# Shaping a minibinder against a MarR family regulator

The target is a MarR family DNA-binding transcriptional regulator from Clostridium.

Target sequence: MRVDYNLFGKYISEIYRFSNSFLTKKYAKFNIGSGQIMFMINIYKNEGISQEKLSEMLNIDKGTTARAIKKLEDQGYVIRLKDRKDRRAYNIMPTYKALQIKKEFFNILNEWNKKITENLTEEEVSITLSALEKISENQKNKGEDLIKWIDKQD

Starting binder sequence: MEDKEELLKLAKKYKSILLEQIENGEIPDEEIFDEYYALVNSIIINIDGISEEEVKEDYKILKKYLKTLPKFKKQ

Co-folded model of the target and the binder:
Amino acid sequence: MRVDYNLFGKYISEIYRFSNSFLTKKYAKFNIGSGQIMFMINIYKNEGISQEKLSEMLNIDKGTTARAIKKLEDQGYVIRLKDRKDRRAYNIMPTYKALQIKKEFFNILNEWNKKITENLTEEEVSITLSALEKISENQKNKGEDLIKWIDKQD
Amino acid sequence: MEDKEELLKLAKKYKSILLEQIENGEIPDEEIFDEYYALVNSIIINIDGISEEEVKEDYKILKKYLKTLPKFKKQ
Repeated sequence: MRVDYNLFGKYISEIYRFSNSFLTKKYAKFNIGSGQIMFMINIYKNEGISQEKLSEMLNIDKGTTARAIKKLEDQGYVIRLKDRKDRRAYNIMPTYKALQIKKEFFNILNEWNKKITENLTEEEVSITLSALEKISENQKNKGEDLIKWIDKQD
Repeated sequence: MEDKEELLKLAKKYKSILLEQIENGEIPDEEIFDEYYALVNSIIINIDGISEEEVKEDYKILKKYLKTLPKFKKQ
């Protein structure tokens, strides 16, 4: 039987929308928007990460990255330190306020991940992650990534 | 004696003290915590690139901070 490739768009769109709905609701008490979550994750896991490195890791343009970091700084969750080696670069550190909420921050992510995989076997989860990783890496590193391919379509 | 190796060792020690305070449920002066946490991490991240004068200055600052560390109490 033929695979309906249109289902990729349907399911990706639905899962993204559901994820944003849940995470926006659960993180509202911290005043952290869904667009800031991936930045906070990487700041928690890589304290001192540069703003430029965050942009590269997340595949998000420098302007959007700067605005997200500025918002987190204004909210008291991060501080920016000028790099002593490159005065144009900033190293991003979590504050006490951010460290205080760190455990609950990740528990919310775990709650979501458990919910969306509750009807999957361990093998289904493994296969799904492997396939999504292949799709994602096609964007980043094989000569002509997906972004470059998209830019050529005009 | 304030060389890069001793500074790094001291910065790592004080970083662990700051984190232990959070683990123990202590409520710090947040501005002081953030300033000091930022300083120790800046030292650790940049250790290979800091000057001899910076080593001396950072060491002096860390030594001074030791006098303030036991200020926090559990609620």

Every structure and binding outcome here is computed rather than measured.

## The binder's second helix and its neighbours

The first mutant of the binder is Asp34Glu/Asn41His/Ser42Asp/Glu54Lys. In the starting design, Asp34 touches target Thr95 and hydrogen-bonds to the Tyr96 backbone, Asn41 rests on target Met93, and Ser42 hydrogen-bonds to target Arg84, which Glu54 grazes. Predicted engagement is greatly reduced relative to the parent, meaning the best design so far. No reliable bound arrangement emerges, so no single substitution can be blamed.

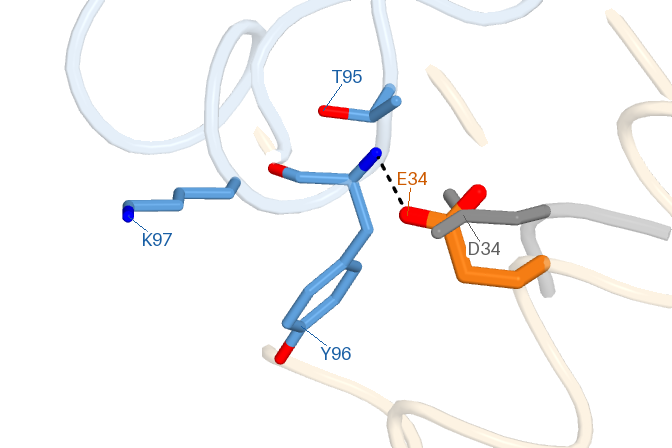
Asp34Glu, with the old side chain gray, the new one orange, and target Thr95, Tyr96 and Lys97 blue. Each close-up shows one of several predicted models, with close polar atoms joined by dashes; the text follows the consensus of the predictions, so the two can differ.

Glu54Asp shortens a third-helix side chain that grazes target Arg84. It is predicted to leave binding about unchanged, and the parent stays. Aspartate keeps both the charge and the marginal contact, which may explain the tolerance.

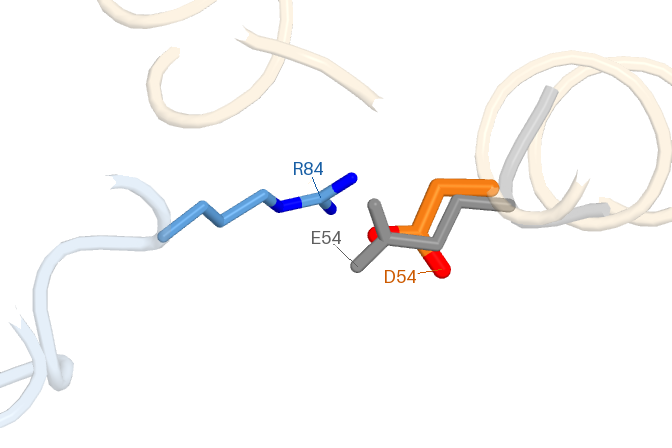
Glu54Asp beside target Arg84.

Glu30Asp shortens a side chain lying against target Tyr96. With this substitution, the parent is expected to remain the better binder. Asp30 still touches the ring, so the contacts leave the loss unexplained.

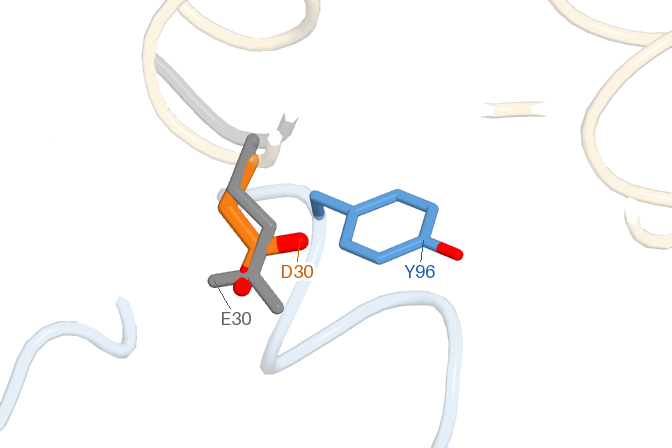
Glu30Asp beside target Tyr96.

Ile22Val/Ser42Asp/Ile50Leu alters a first-helix contact with target Tyr96 and Leu99, along with two contacts with target Arg84. We'd expect stronger binding than the parent's, and this mutant becomes the parent. Val22 and Leu50 keep their partners, while Asp42 forms a salt bridge with Arg84. Binder Leu19, Glu26 and Asn41 also gain contacts with target Leu99, Tyr96 and Glu47, respectively. Charge pairing plausibly helps, but its share is not isolated.

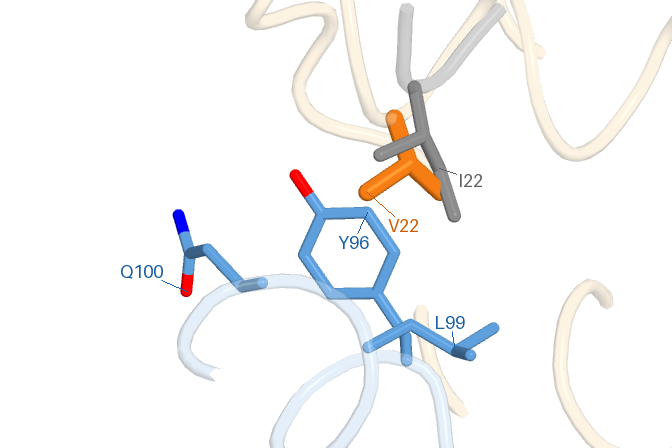
Ile22Val with target Tyr96, Leu99 and Gln100.

In Tyr37Phe/Ala38Val/Asp42Leu/Glu54Asp, the outgoing Tyr37 hydrogen-bonds to target Glu47 and touches Leu99, Ala38 meets target Leu81, and Asp42 and Glu54 pair with target Arg84 and Lys85. Modelled engagement falls far below the parent's. The binder cannot be placed with confidence, perhaps because a hydroxyl and a charge that served polar partners vanish together.

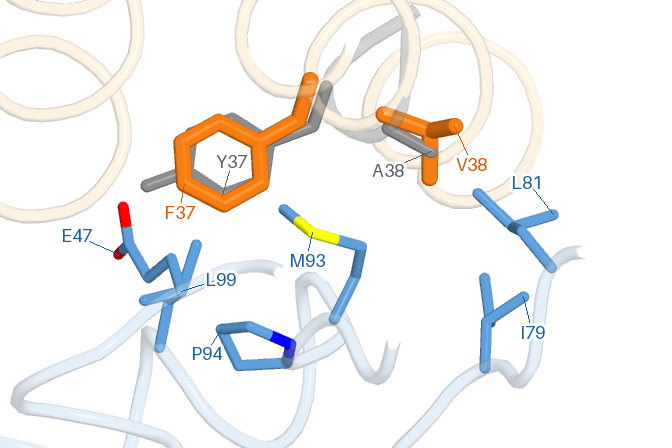
Tyr37Phe/Ala38Val with target Glu47, Leu81, Met93 and Leu99.

Asn46Tyr enlarges a residue that just reaches target Asp83. It is predicted to make a poorer binder than the parent. Tyr46 gains a hydrogen bond to Asp83, which may not repay the cost of fitting a large ring beside this charged loop.

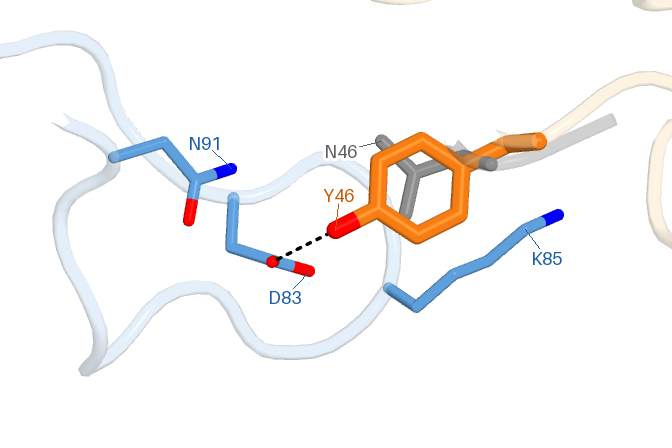
Asn46Tyr with target Asp83, Lys85 and Asn91.

Tyr37Trp replaces the ring that spans target Glu47 and Leu99. Here the parent is expected to remain by far the better binder. Trp37 touches target Met93 and Leu99 and hydrogen-bonds to the Pro94 backbone, but binder positions 37 and 41 both lose their hydrogen bonds to Glu47. Tyrosine probably suits this spot because it offers a ring to the leucine and a hydroxyl to the glutamate.

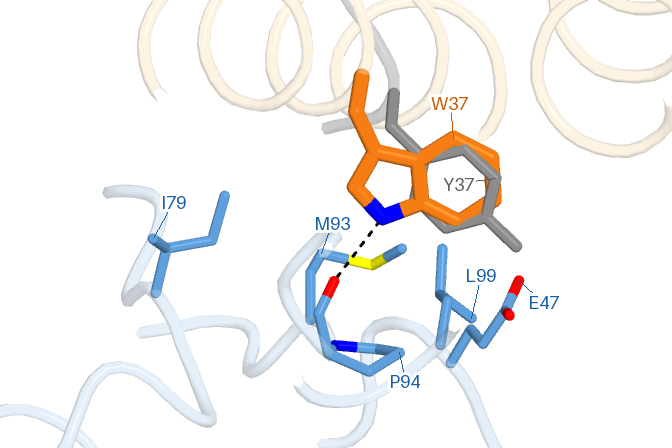
Tyr37Trp with target Glu47, Met93, Pro94 and Leu99.

## Along the target's Asp83–Lys85 loop and nearby strands

Leu39Tyr/Ile43Val/Asn46His/Gly49Ser changes four second-helix residues. Leu39 and Ile43 skim target Arg84, Asn46 skims target Asp83, and the Gly49 backbone hydrogen-bonds to target Lys85. We'd expect stronger binding than the parent's, so all four are carried forward. His46 hydrogen-bonds to Asp83 and lies against Lys85, while the other three positions keep their contacts. A compact polar ring may fit here better than tyrosine, although the accompanying substitutions could also contribute.

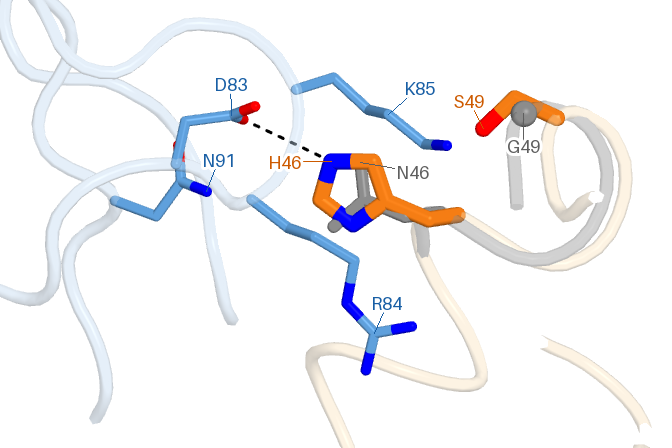
Asn46His/Gly49Ser with target Asp83, Arg84 and Lys85.

Phe33Arg/Asp34Glu/Ile45Tyr alters three contacts: Phe33 with target Tyr96 and Leu99, Asp34 with target Thr95 and Tyr96, and Ile45 with target Gly48. Predicted engagement drops sharply relative to the parent, and no dependable complex forms in the model. Charge on a hydrophobic patch, a lengthened hydrogen-bonding side chain and crowding near Gly48 are all possible causes.

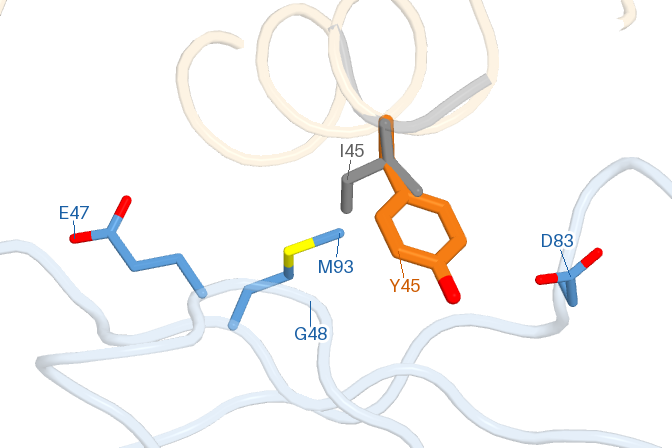
Ile45Tyr laid onto the parent's pose, with target Glu47, Gly48, Asp83 and Met93.

In Gln21Asn/Ala38Ser/Leu50Ile, the original Gln21 has no lasting partner, Ala38 sits against target Leu81 and Met93, and Leu50 lies along target Arg84. The predicted result is a much poorer binder than the parent. Ser38 retains only Leu81, Ile50 hardly reaches the loop, and binder Asn41 loses its hydrogen bond to target Glu47. A hydroxyl in a nonpolar site and altered branching at position 50 could both hurt.

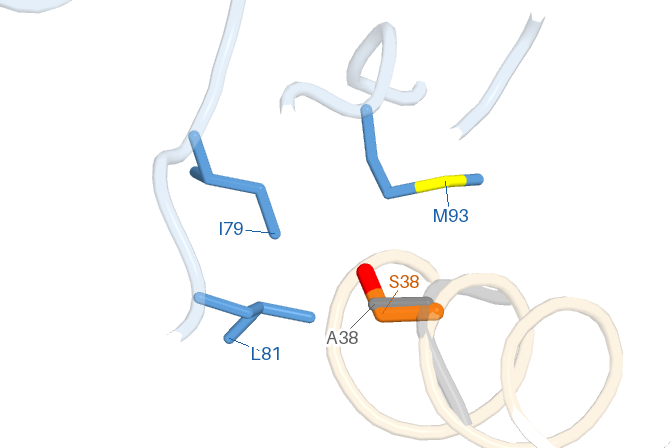
Ala38Ser with target Ile79, Leu81 and Met93.

## The binder's first helix and the surface around target Tyr96

Leu18Ala trims a first-helix residue with no persistent target contact. This mutant is expected to outperform the parent, and replaces it. Ala18 has no steady partner either, so contacts do not explain the gain; a shift in how the binder's helices settle together is one possibility.

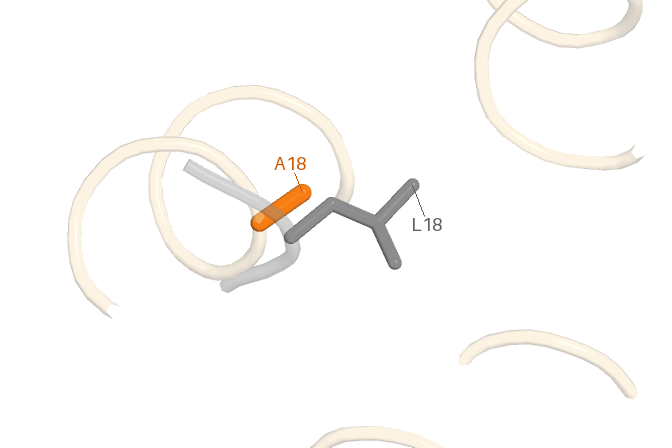
Leu18Ala, with no target residue near enough to draw.

Ile27Val/Glu31Lys/Lys67Glu trims a loop residue that grazes target Tyr96 and reverses two charges lacking regular target contacts. We'd expect binding on par with the parent's, and the parent stays. Val27 settles against Tyr96 while binder Glu26 and Pro28 lose their contacts with it, possibly an even trade.

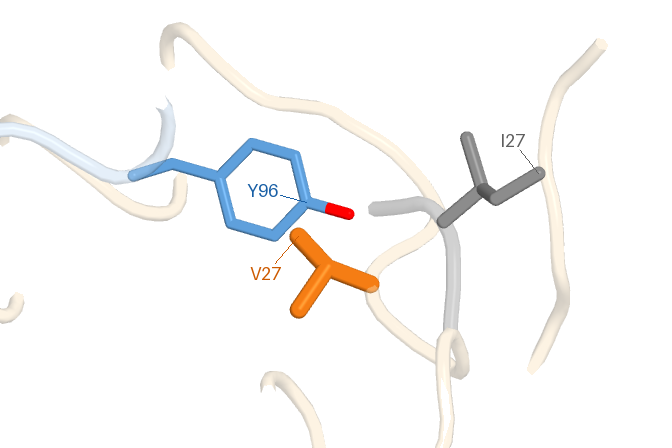
Ile27Val beside target Tyr96.

Lys15Val/Glu30Lys/Phe33Leu/Leu50His replaces, in order, a salt bridge partner of target Glu47, two residues against target Tyr96, and one along target Arg84. Computed engagement is far below the parent's, with no trustworthy placement of the binder. Losing both a charge pair and an aromatic ring may matter, but the effects cannot be separated.

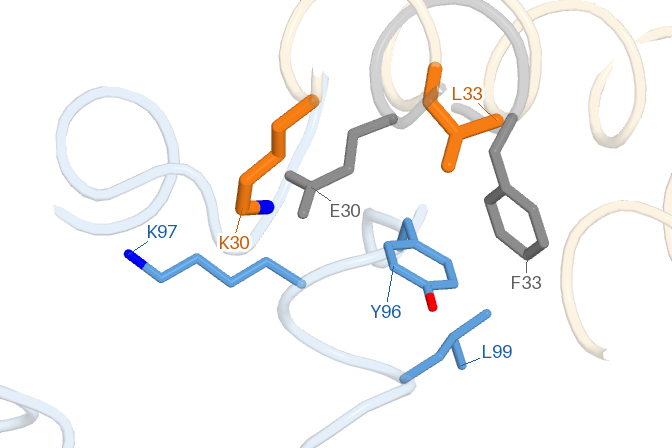
Glu30Lys/Phe33Leu with target Tyr96, Lys97 and Leu99.

## Across the face from target Gly48 to Tyr96

In Ala38Leu/Ile45Val/His46Tyr/Ser49Gln, the outgoing Ala38 touches target Met93, Ile45 covers target Gly48 and Asn91, and His46 and Ser49 hold the target's Asp83–Lys85 loop. The mutant is predicted to be a much poorer binder than the parent, and its bound position is uncertain. Leucine may be too large for position 38, and tyrosine at 46 is already unfavorable in an earlier parent.

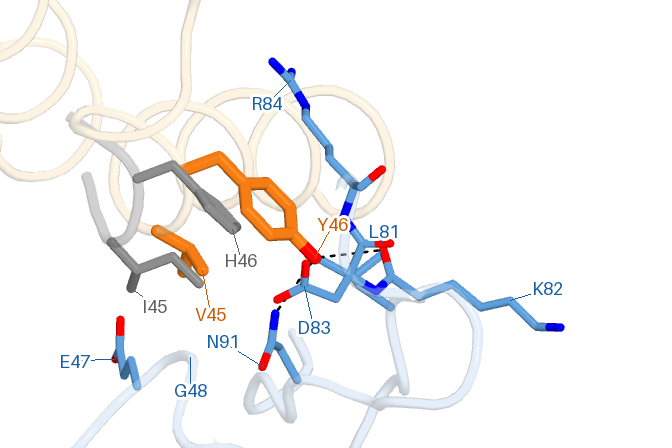
Ile45Val/His46Tyr with target Gly48, Asp83, Arg84 and Asn91.

Val22Phe/Asp34Ile/Asp42Gln enlarges the residue touching target Tyr96, Leu99 and Gln100, and removes the acids bonded to the target's Tyr96 backbone and Arg84. The parent is expected to remain much the better binder. Phe22 keeps its partners, but neighbouring binder residues Leu19, Glu26 and Pro28 lose theirs. Ile34 cannot supply the side-chain hydrogen bond, and Gln42 trades the salt bridge for hydrogen bonds to target Asn91 and the Arg84 backbone. Crowding and lost polar anchoring may combine.

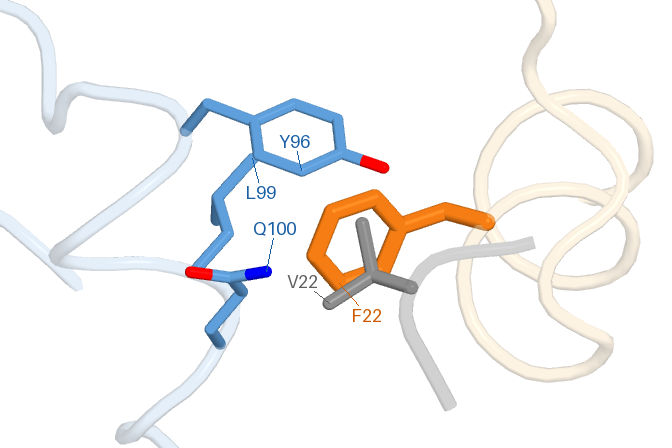
Val22Phe with target Tyr96, Leu99 and Gln100.

Ile27Val/Glu30Tyr/Phe33Trp/Asn41Tyr changes three residues around target Tyr96 and the asparagine that meets target Glu47 and Met93. We'd expect weaker binding than the parent's. Tyr30 hydrogen-bonds to target Gln100 and Tyr41 to the Glu47 backbone, yet binder Leu19 and Ile45 lose their packing, and Asp42 approaches the like-charged target Asp83. The larger rings may buy local contacts at the expense of overall fit.

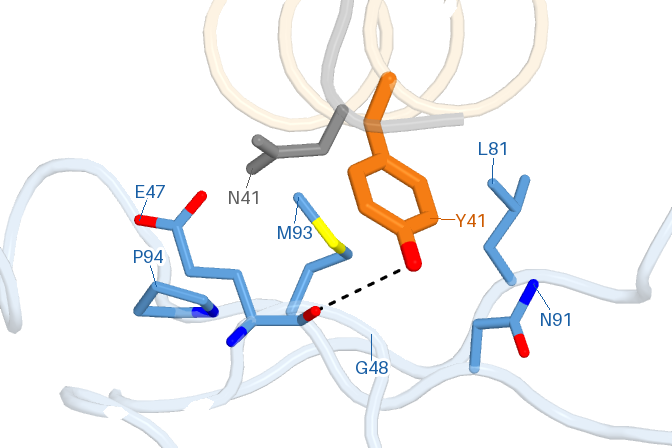
Asn41Tyr with target Glu47, Gly48 and Met93.

Val40Ala/Asp42Ser/Ile45Val/Thr68Lys alters the salt bridge from Asp42 to target Arg84, the contact of Ile45 with target Gly48 and Asn91, and two positions without steady partners. Predicted engagement is comparable to that of the parent, which stays. Ser42 hydrogen-bonds to Arg84 and Val45 retains Gly48, suggesting that the salt bridge is dispensable in this combination.

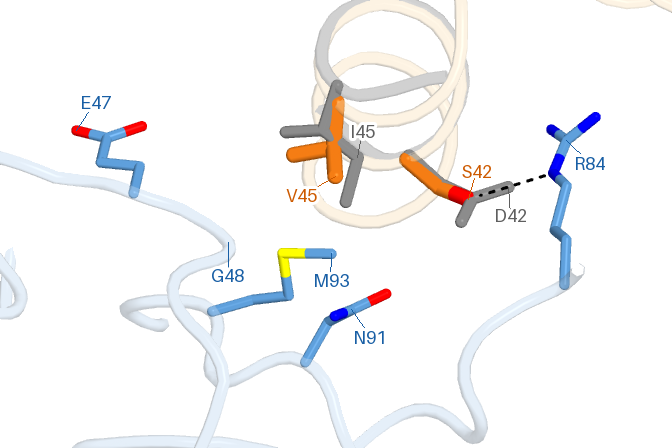
Asp42Ser/Ile45Val with target Gly48, Arg84 and Asn91.

Ile27Val alone shortens the loop residue at the edge of target Tyr96. It is predicted to leave binding essentially unchanged and is not kept. Val27 again gains the contact as binder Glu26 and Pro28 lose theirs, supporting the idea of an even trade.

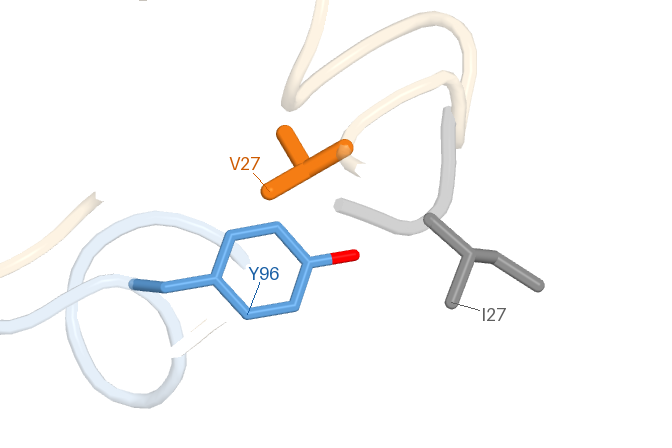
Ile27Val beside target Tyr96.

## The whole interface

The best design carries Leu18Ala/Ile22Val/Leu39Tyr/Ser42Asp/Ile43Val/Asn46His/Gly49Ser/Ile50Leu. Its interface is confidently modelled, and it is predicted to bind far better than the starting design.

Final binder sequence: MEDKEELLKLAKKYKSIALEQVENGEIPDEEIFDEYYAYVNDVIIHIDSLSEEEVKEDYKILKKYLKTLPKFKKQ

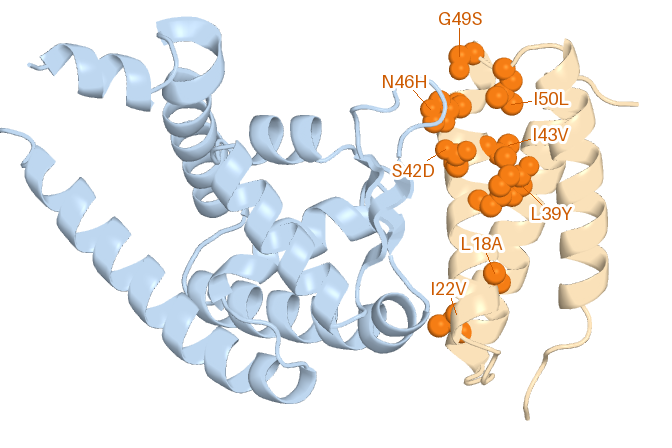
The final complex, with the target pale blue, the binder pale orange and side chains that differ from the start as orange spheres.

The predictions favor covering target Tyr96 and Leu99 with the nonpolar binder residues Leu19, Val22 and Phe33, flanked by glutamate rather than aspartate at 30 and by Asp34 bonded to the target backbone. In the centre, they favor Lys15, Tyr37 and Asn41 as partners for target Glu47, a small Ala38 against target Met93, and a branched aliphatic residue at 45 over target Gly48. Tyr37 has the clearest support from a single substitution.

At the target's Asp83–Lys85 loop, they favor binder His46, Leu50, aspartate or serine at 42, and the acids Glu54 and Asp58 opposite the positive charges. Away from the contacts, they prefer alanine to leucine at 18. They argue directly against tryptophan at 37 and tyrosine at 46. More tentatively, because those substitutions come in groups, they argue against bulk or polarity at 38, replacing Phe33 or Asp34, and adding several large rings at once.